Interviewer: How does a small helical binder hold a surface that mixes exposed greasy side chains with scattered charges? The target is a PRELI/MSF1 domain-containing protein from Mycosphaerellaceae, and the binder has 68 residues.

Target sequence: MKFFSSEHQFDYSWEEVSTNNWRKYSQWNDQAEHVLGVDTLSRSIHPETGILRTERLITCHQTAPQWVKRFLGAGDTSYVYEVSYVDPRAKKVTMCSQNMTFSELLSVQETCVYRPGKTQGKTTFEQHAKIIALCGGWQKIKNSIEEFSVERFKANAAKGREGFERVLAISREVFAEERKKRVMAA

Starting binder: MSFKDRLEKILEKYAGGFDDELRDELEELLDEMFDAGPDDEDDVKAFRSVVLILALYLSFLDPFAARQ

A model of the two together, with the target as the first chain:
């Protein structure tokens, strides 16, 4: 198995990040155009802790070449299962995801954590992935598959951060415009 | 030389990273595997491994990071 870990800081408060996390698959995110649908499977608030737990199924479009469809039996859609926890007392968002498509060949488990940064108005983001090749016939090929998967995950992680930065920037512009309208109306 | 051995040599040659030259060699190997057909379990494993690596290169298997 192989691991990926990274840290990033958003120049946005935890309240901004936690509120906008629900928009990361929206049309505001120009890096999420492949997302066809997001289905909420369950949502609950723990009565004693106030922790919001959400399960989602994310459906993605990938235009596969004919050789992929032929050889893997794959369609043009893939599925990811996501569980998230929003803890308002600890100011912590945790998102855990797992690929459902091709999970018998390659397992990718991702954990993302958002916490307040050291300075006001900032958020610390930690990302961890565990990648296991379940095919390949022997360990050397499995290791290579896992290495390629880590490099691909790293590239996609950078795109994901870029997309969420876009969501946060748009949100800040929308709220600034709404505040301007309220001041003008007053 | 078996498809398994050829795949291993290709991966050793390009241990420094995944690029267009590696992709081209894997696509050529895949075409040969397709034309020949699998003869045994090792051929099937080699075939699936090449397809999986190419799918990773073309980003068919992992949009997960874009969900940040």
């Amino acid at each position: 198995m192989k691991f990926f870990s990274s840290e990033h800081q958003f120049d946005y408060s935890w309240e901004e990040v936690s509120t906008n996390n629900w928009r990361k698959y929206s049309q505001w995110n120009d890096q999420a155009e492949h997302v066809l649908g997001v289905d909420t499977l369950s949502r609950s608030i723990h009565p004693e802790t106030g922790i919001l737990r959400t399960e989602r199924l994310i459906t993605c479009h990938q235009t596969a070449p004919q050789w992929v469809k032929r050889f893997l039996g794959a369609g043009d859609t893939s599925y990811v299962y996501e569980v998230s926890y929003v803890d308002p007392r600890a100011k912590k968002v945790t998102m855990c995801s797992q690929n459902m498509t091709f999970s018998e060949l390659l397992s990718v488990q991702e954990t993302c954590v958002y916490r307040p940064g050291k300075t006001q108005g900032k958020t610390t983001f930690e990302q961890h992935a565990k990648i296991i090749a379940l095919c390949g016939g022997w360990q050397k090929i499995k290791n290579s598959i896992e290495e390629f998967s880590v490099e691909r995950f790293k590239a996609n992680a950078a795109k994901g951060r870029e997309g969420f930065e876009r969501v946060l920037a748009i949100s800040r512009e929308v709220f600034a415009e709404e505040r301007k309208k309220r001041v003008m109306a007053a | 030389m078996s498809f398994k051995d050829r795949l291993e040599k290709i991966l050793e040659k390009y241990a420094g990273g995944f690029d267009d030259e590696l992709r081209d060699e894997l696509e050529e190997l895949l075409d040969e595997m397709f034309d020949a057909g699998p003869d045994d379990e090792d051929d099937v494993k080699a075939f699936r491994s090449v397809v999986l690596i190419l799918a990773l290169y073309l980003s068919f298997l992992d949009p997960f990071a874009a969900r940040q």

Designer: It has to cover the nonpolar patches while giving buried polar groups a partner. At the start, the binder's first three helices lie against two helical stretches of the target, one bearing W67 and F71, the other W138, I141, I145 and F148. Its short fourth helix and tail reach toward the target's strands. All structures and outcomes here come from a computed model and, however plausible, have not been checked by measurement.

Interviewer: Each round mutates the template, meaning the best binder so far. What happens with K4L and L52W?

Designer: Predicted affinity is lower. Originally K4, in helix 1, touches target W138, and L52, in helix 3, touches target I145. The mutant cannot be placed reliably, so crowding by the tryptophan is only a guess.

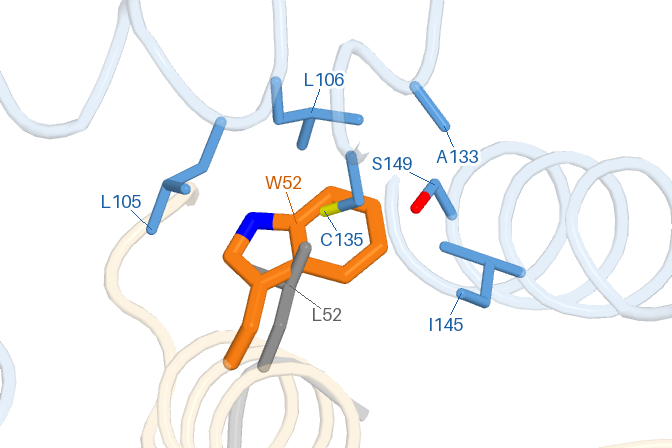
L52W near target L105, L106 and I145, with the old side chain gray, the new one orange and target residues blue. Each close-up shows one of several predicted models, with close polar atoms joined by dashes; the description keeps to bonds found in a majority of the models.

Interviewer: And V51I with F60W?

Designer: The pair is predicted to strengthen binding and becomes the template. In helix 3, I51 keeps valine's contacts with target W67 and L72 and adds V68 and F71. In helix 4, W60 stays against target A64, P65 and V68, reaches W67, and forms backbone hydrogen bonds with T63 and A64. Both larger side chains plausibly fill this hydrophobic patch better, though their shares cannot be separated.

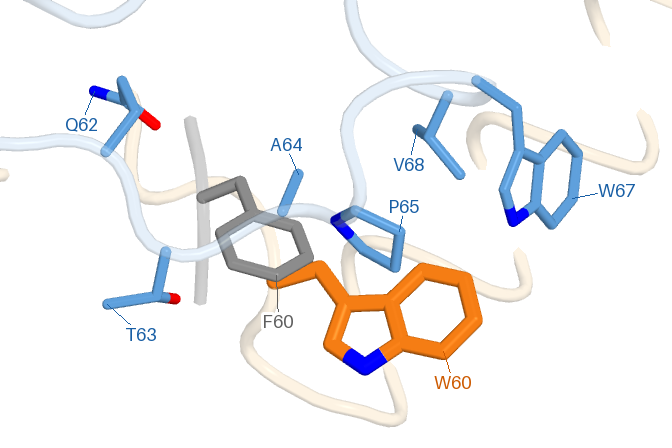
F60W beside target T63, A64, P65, W67 and V68.

Interviewer: What about L7Y and R48A?

Designer: They are predicted to be strongly deleterious. In the template, L7 rests against target I141 and R48 against target F71. One mutation adds bulk and a hydroxyl, the other removes a long charged side chain, but the model finds no dependable arrangement to show which matters.

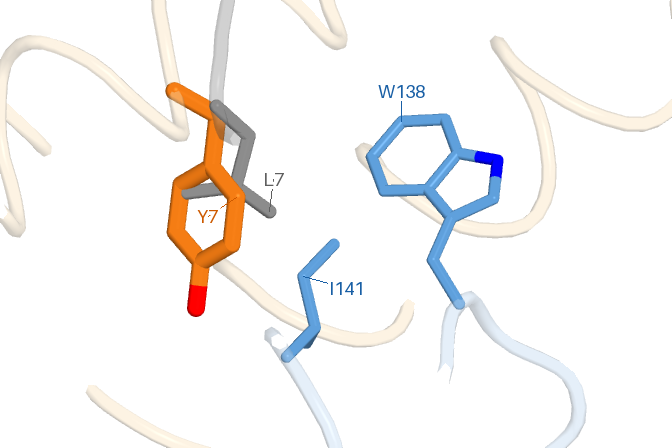
L7Y near target W138 and I141.

Interviewer: What does S49F do?

Designer: Predicted affinity is higher, so it is carried forward. The serine in helix 3 only grazes target G136, I141 and I145, whereas phenylalanine nestles against C135, W138, I141 and I145. The ring seems to occupy a hydrophobic space that serine leaves empty. Binder R48 also gains a hydrogen bond to the backbone of target F71.

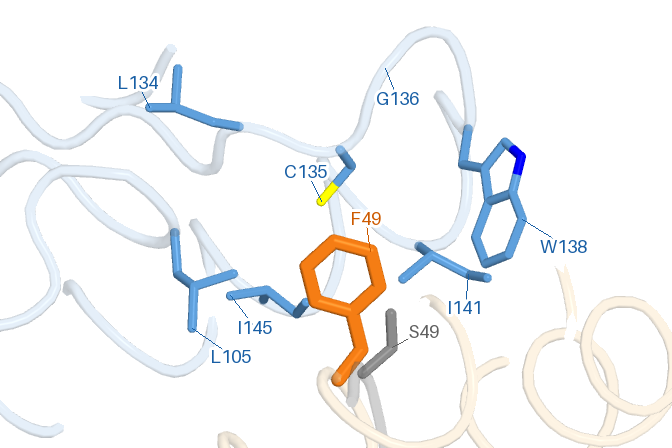
S49F among target C135, W138, I141 and I145.

Interviewer: Next come W60S and F64Y.

Designer: That design is inferior by the score. Serine gives up tryptophan's backbone hydrogen bonds and its hold on target P65, W67 and V68. Tyrosine at 64 keeps target V108 and F153 but loses S149, R152 and N156. Either loss could account for the decline.

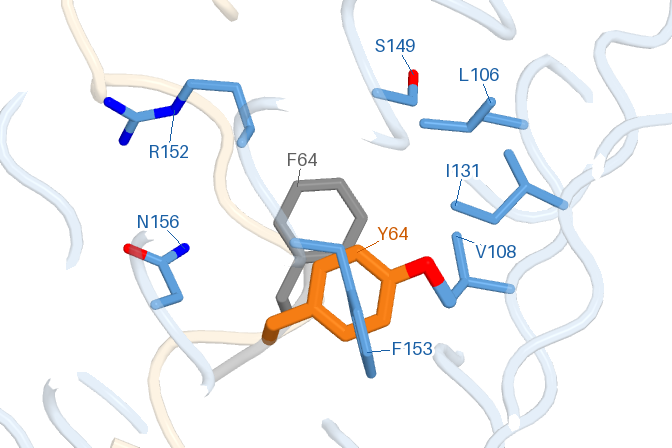
F64Y near target V108, S149, R152, F153 and N156.

Interviewer: How does A55M fare?

Designer: It is predicted to weaken binding greatly. Alanine, in helix 3, just brushes target V68, while methionine presses against V68 and F102. Meanwhile binder R48 and W60 lose hydrogen bonds to the backbone of target F71 and A64, respectively. I infer that the longer side chain disturbs a close fit, so added contact need not help.

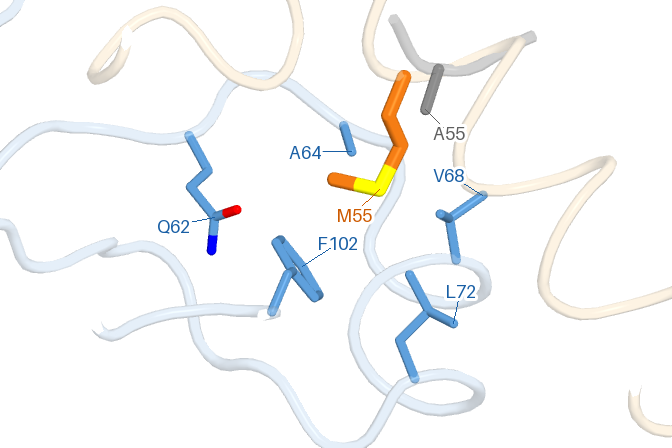
A55M near target A64, V68, L72 and F102.

Interviewer: Suppose E8K, K45E and F64Y go in together.

Designer: Predicted affinity is much lower, and the binder's placement becomes uncertain. In the template, E8 lies against target K140 and I141, and K45 touches target W138 and hydrogen bonds to the C135 backbone. Reversing those charges could repel K140 and would remove a hydrogen bond donor. The tyrosine remains a suspect too.

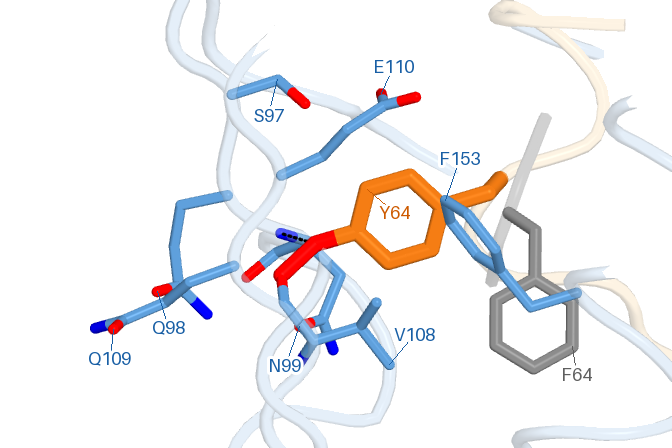
F64Y near target S97, N99, V108, E110 and F153.

Interviewer: What of L7A with R48Q?

Designer: These are predicted to be highly deleterious. Alanine hardly reaches target I141, which leucine covers. Glutamine still touches target F71, but lacks arginine's hydrogen bond to that backbone, its salt bridge with E104 and its contact with L105. Both losses are plausible causes, and since positions 7 and 48 again change together, neither is singled out.

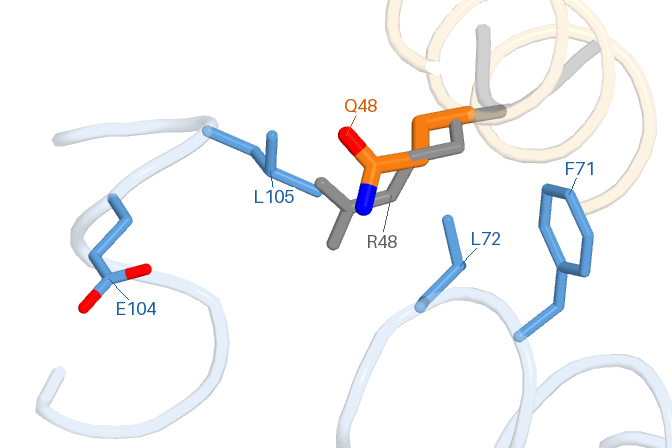
R48Q beside target F71, L72, E104 and L105.

Interviewer: And L52M plus L56E, both in helix 3?

Designer: The result is far inferior by the score. Leucine 52 only skims target L72 and L105, while methionine engages L105, L106 and I145. Position 56 keeps its backbone hydrogen bond to target R152, but the glutamate forms no salt bridge. An unpaired charge near hydrophobic surface may be costly, and binder R48 and S59 also lose hydrogen bonds.

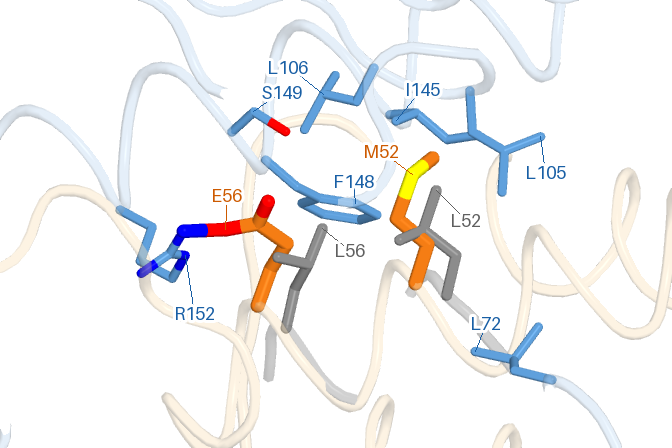
L56E and L52M near target L105, L106, I145, F148 and R152.

Interviewer: What do K45W and A66Y bring?

Designer: Lower predicted affinity. Tryptophan still meets target W138 but loses lysine's hydrogen bond to the C135 backbone. In the tail, Y66 keeps a backbone hydrogen bond to target Y25 and trades V80 for H34 and N156. The new rings apparently do not make up for the lost polar contacts.

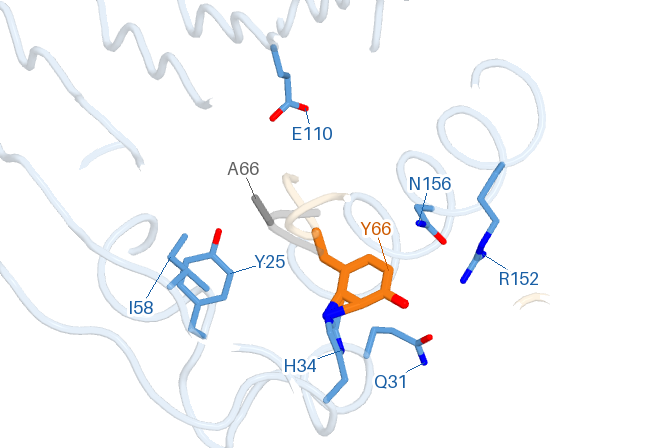
A66Y near target Y25, H34 and N156.

Interviewer: How about F47L with A65L?

Designer: This combination is predicted to be beneficial and is the new template. L47, in helix 3, touches target F71 just as phenylalanine does. Position 65 leaves target H34 and C60 to lie against R152 and F153, while binder D62 picks up target N156 and binder P63 meets target H34. Several backbone hydrogen bonds disappear, so the gain may reflect a rearranged tail with leucine on a nonpolar surface, though F47L could contribute.

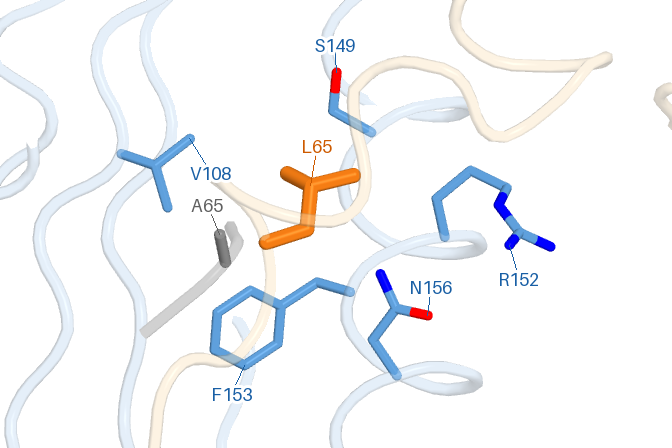
A65L near target R152, F153 and N156, with the old binder laid onto the new pose.

Interviewer: Back in helix 1, what follows from E8Q and E12R?

Designer: They are predicted to weaken binding sharply. Q8 retains target I141 but lets go of K140. E12's salt bridge with that lysine disappears, and arginine finds no lasting partner. Binder L11 and L22 also slip from target S144 and F148. Negative charge here probably helps seat the helix.

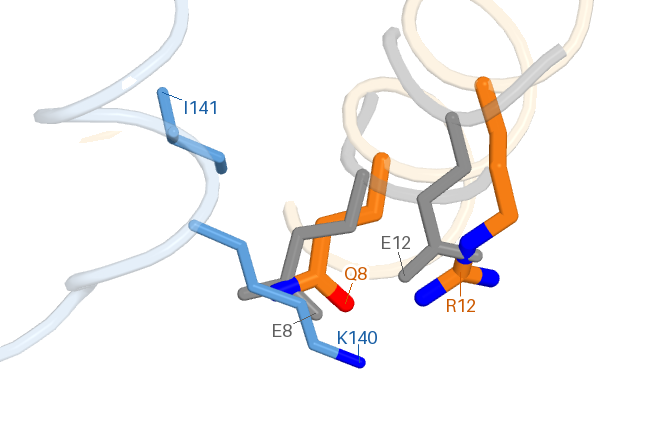
E8Q and E12R beside target K140 and I141.

Interviewer: Then I51M and W60E?

Designer: Predicted affinity is far lower. Methionine touches the same target residues as isoleucine. Glutamate stays near target A64 and P65 and adds T63, but loses V68. Replacing a broad ring with a charge on this nonpolar patch is the likelier cost, although methionine's flexibility may matter too.

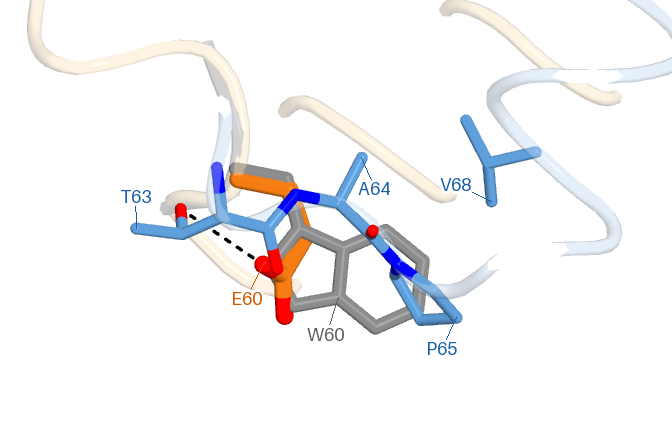
W60E beside target T63, A64, P65 and V68.

Interviewer: What does G16S change?

Designer: It is predicted to be neutral, and the template stays. This loop glycine only just reaches target E147, and serine makes no persistent contact, as suits a position on the fringe of the interface.

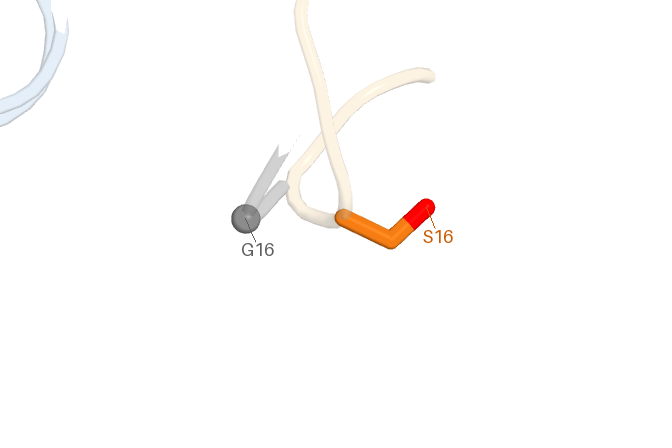
G16S, with no target residue close enough to be drawn.

Interviewer: And R67D, in the tail?

Designer: That mutation is predicted to be deleterious. Arginine lies along target V80, S97 and Q98, hydrogen bonds to S97 and forms a salt bridge with E110. Aspartate makes only glancing contact with target K24, Y25 and E110. It appears too short for this site, and it shares the charge of E110.

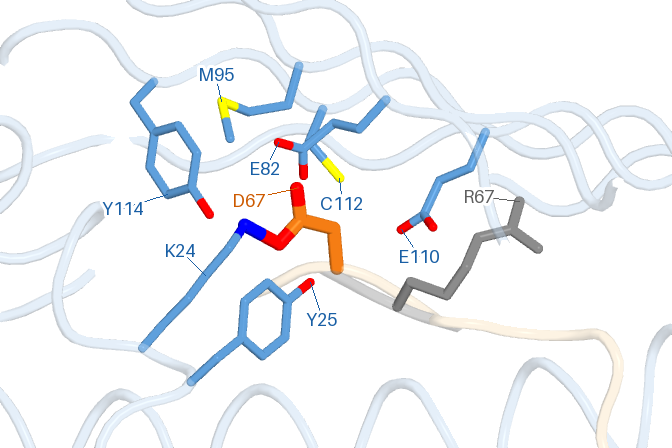
R67D near target K24, Y25 and E110.

Interviewer: What happens with F64I, A66G and Q68R?

Designer: The design is superior by the score and becomes the template. I64 keeps target N99 and F102 but drops S78 and T101, and G66 loosens alanine's contact with target F153, N156 and A157. Where glutamine touches target K24 and F125, R68 instead lies against Y25, I58 and V80, hydrogen bonds to S97 and pairs with E110, despite the nearby positive K24. It thus takes over the site of binder R67, which moves to target H34, N156 and K159. Glycine's flexibility may permit this shift, but no mutation is isolated.

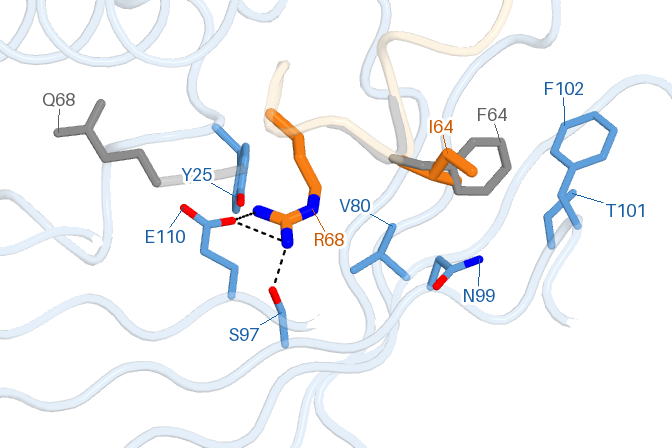
Q68R and F64I near target Y25, V80, S97, N99, F102 and E110, with the old binder laid onto the new pose.

Interviewer: And G16E, E28D and R67D on that template?

Designer: Predicted affinity is much lower. Positions 16 and 28 have no stable target contact before or after. D67 keeps the backbone hydrogen bond to target H34 and replaces arginine's like-charge encounter with K159 by a salt bridge, which looks favorable. Some distant contacts with target W67, V68 and F71 fade, but the contacts at the mutated positions do not explain the drop.

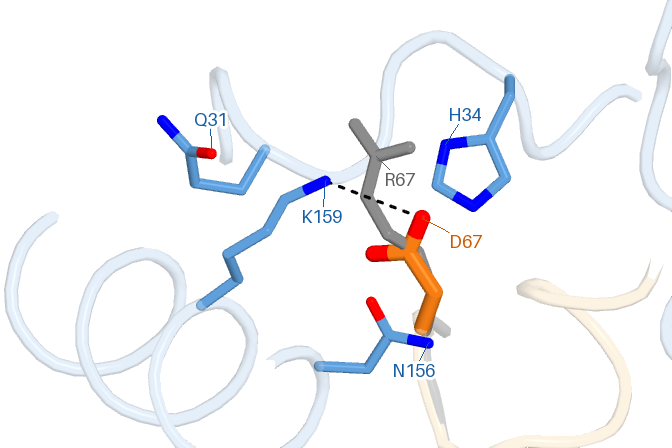
R67D near target H34, N156 and K159.

Interviewer: Which design comes out best overall?

Designer: The one from round 16, carrying F47L, S49F, V51I, F60W, F64I, A65L, A66G and Q68R. Its predicted affinity is far higher than the starting binder's, and its interface is modelled with confidence.

Final binder: MSFKDRLEKILEKYAGGFDDELRDELEELLDEMFDAGPDDEDDVKALRFVILILALYLSWLDPILGRR

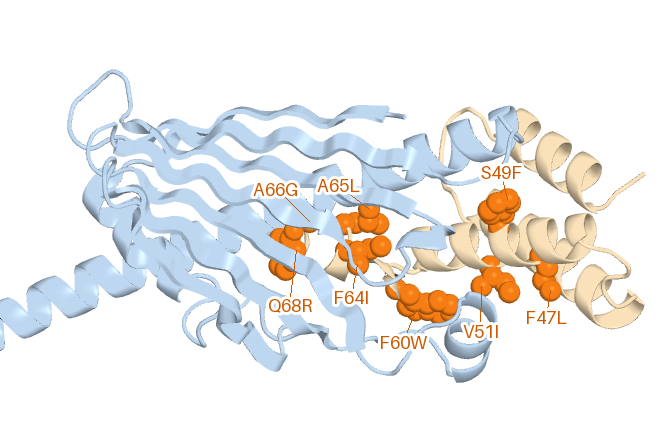
The whole final complex, with the target pale blue, the binder pale orange and side chains that differ from the start as orange spheres.

Interviewer: So what does this target want from a binder?

Designer: The predictions favor hydrophobic side chains sized to their sites. The clearest case is binder F49, between target W138, I141 and I145. Binder I51 and W60 cover the patch around target V68, L7 and L11 meet target I141, and L65 lies against target F153. Position 55 appears to need a small residue.

Around that core, the predictions favor acidic binder residues at 8 and 12 facing target K140, with K45 and R48 donating hydrogen bonds to the target's backbone. They also favor a tail arginine reaching target S97 and E110, whether from position 67 or 68.

They argue against extra bulk at 55, acids at 56 or 60, aspartate at 67, and removing the charges that pair with target K140, E104 and E110. Most of these preferences come from combined mutations, so they are less certain than those drawn from S49F, A55M and R67D alone.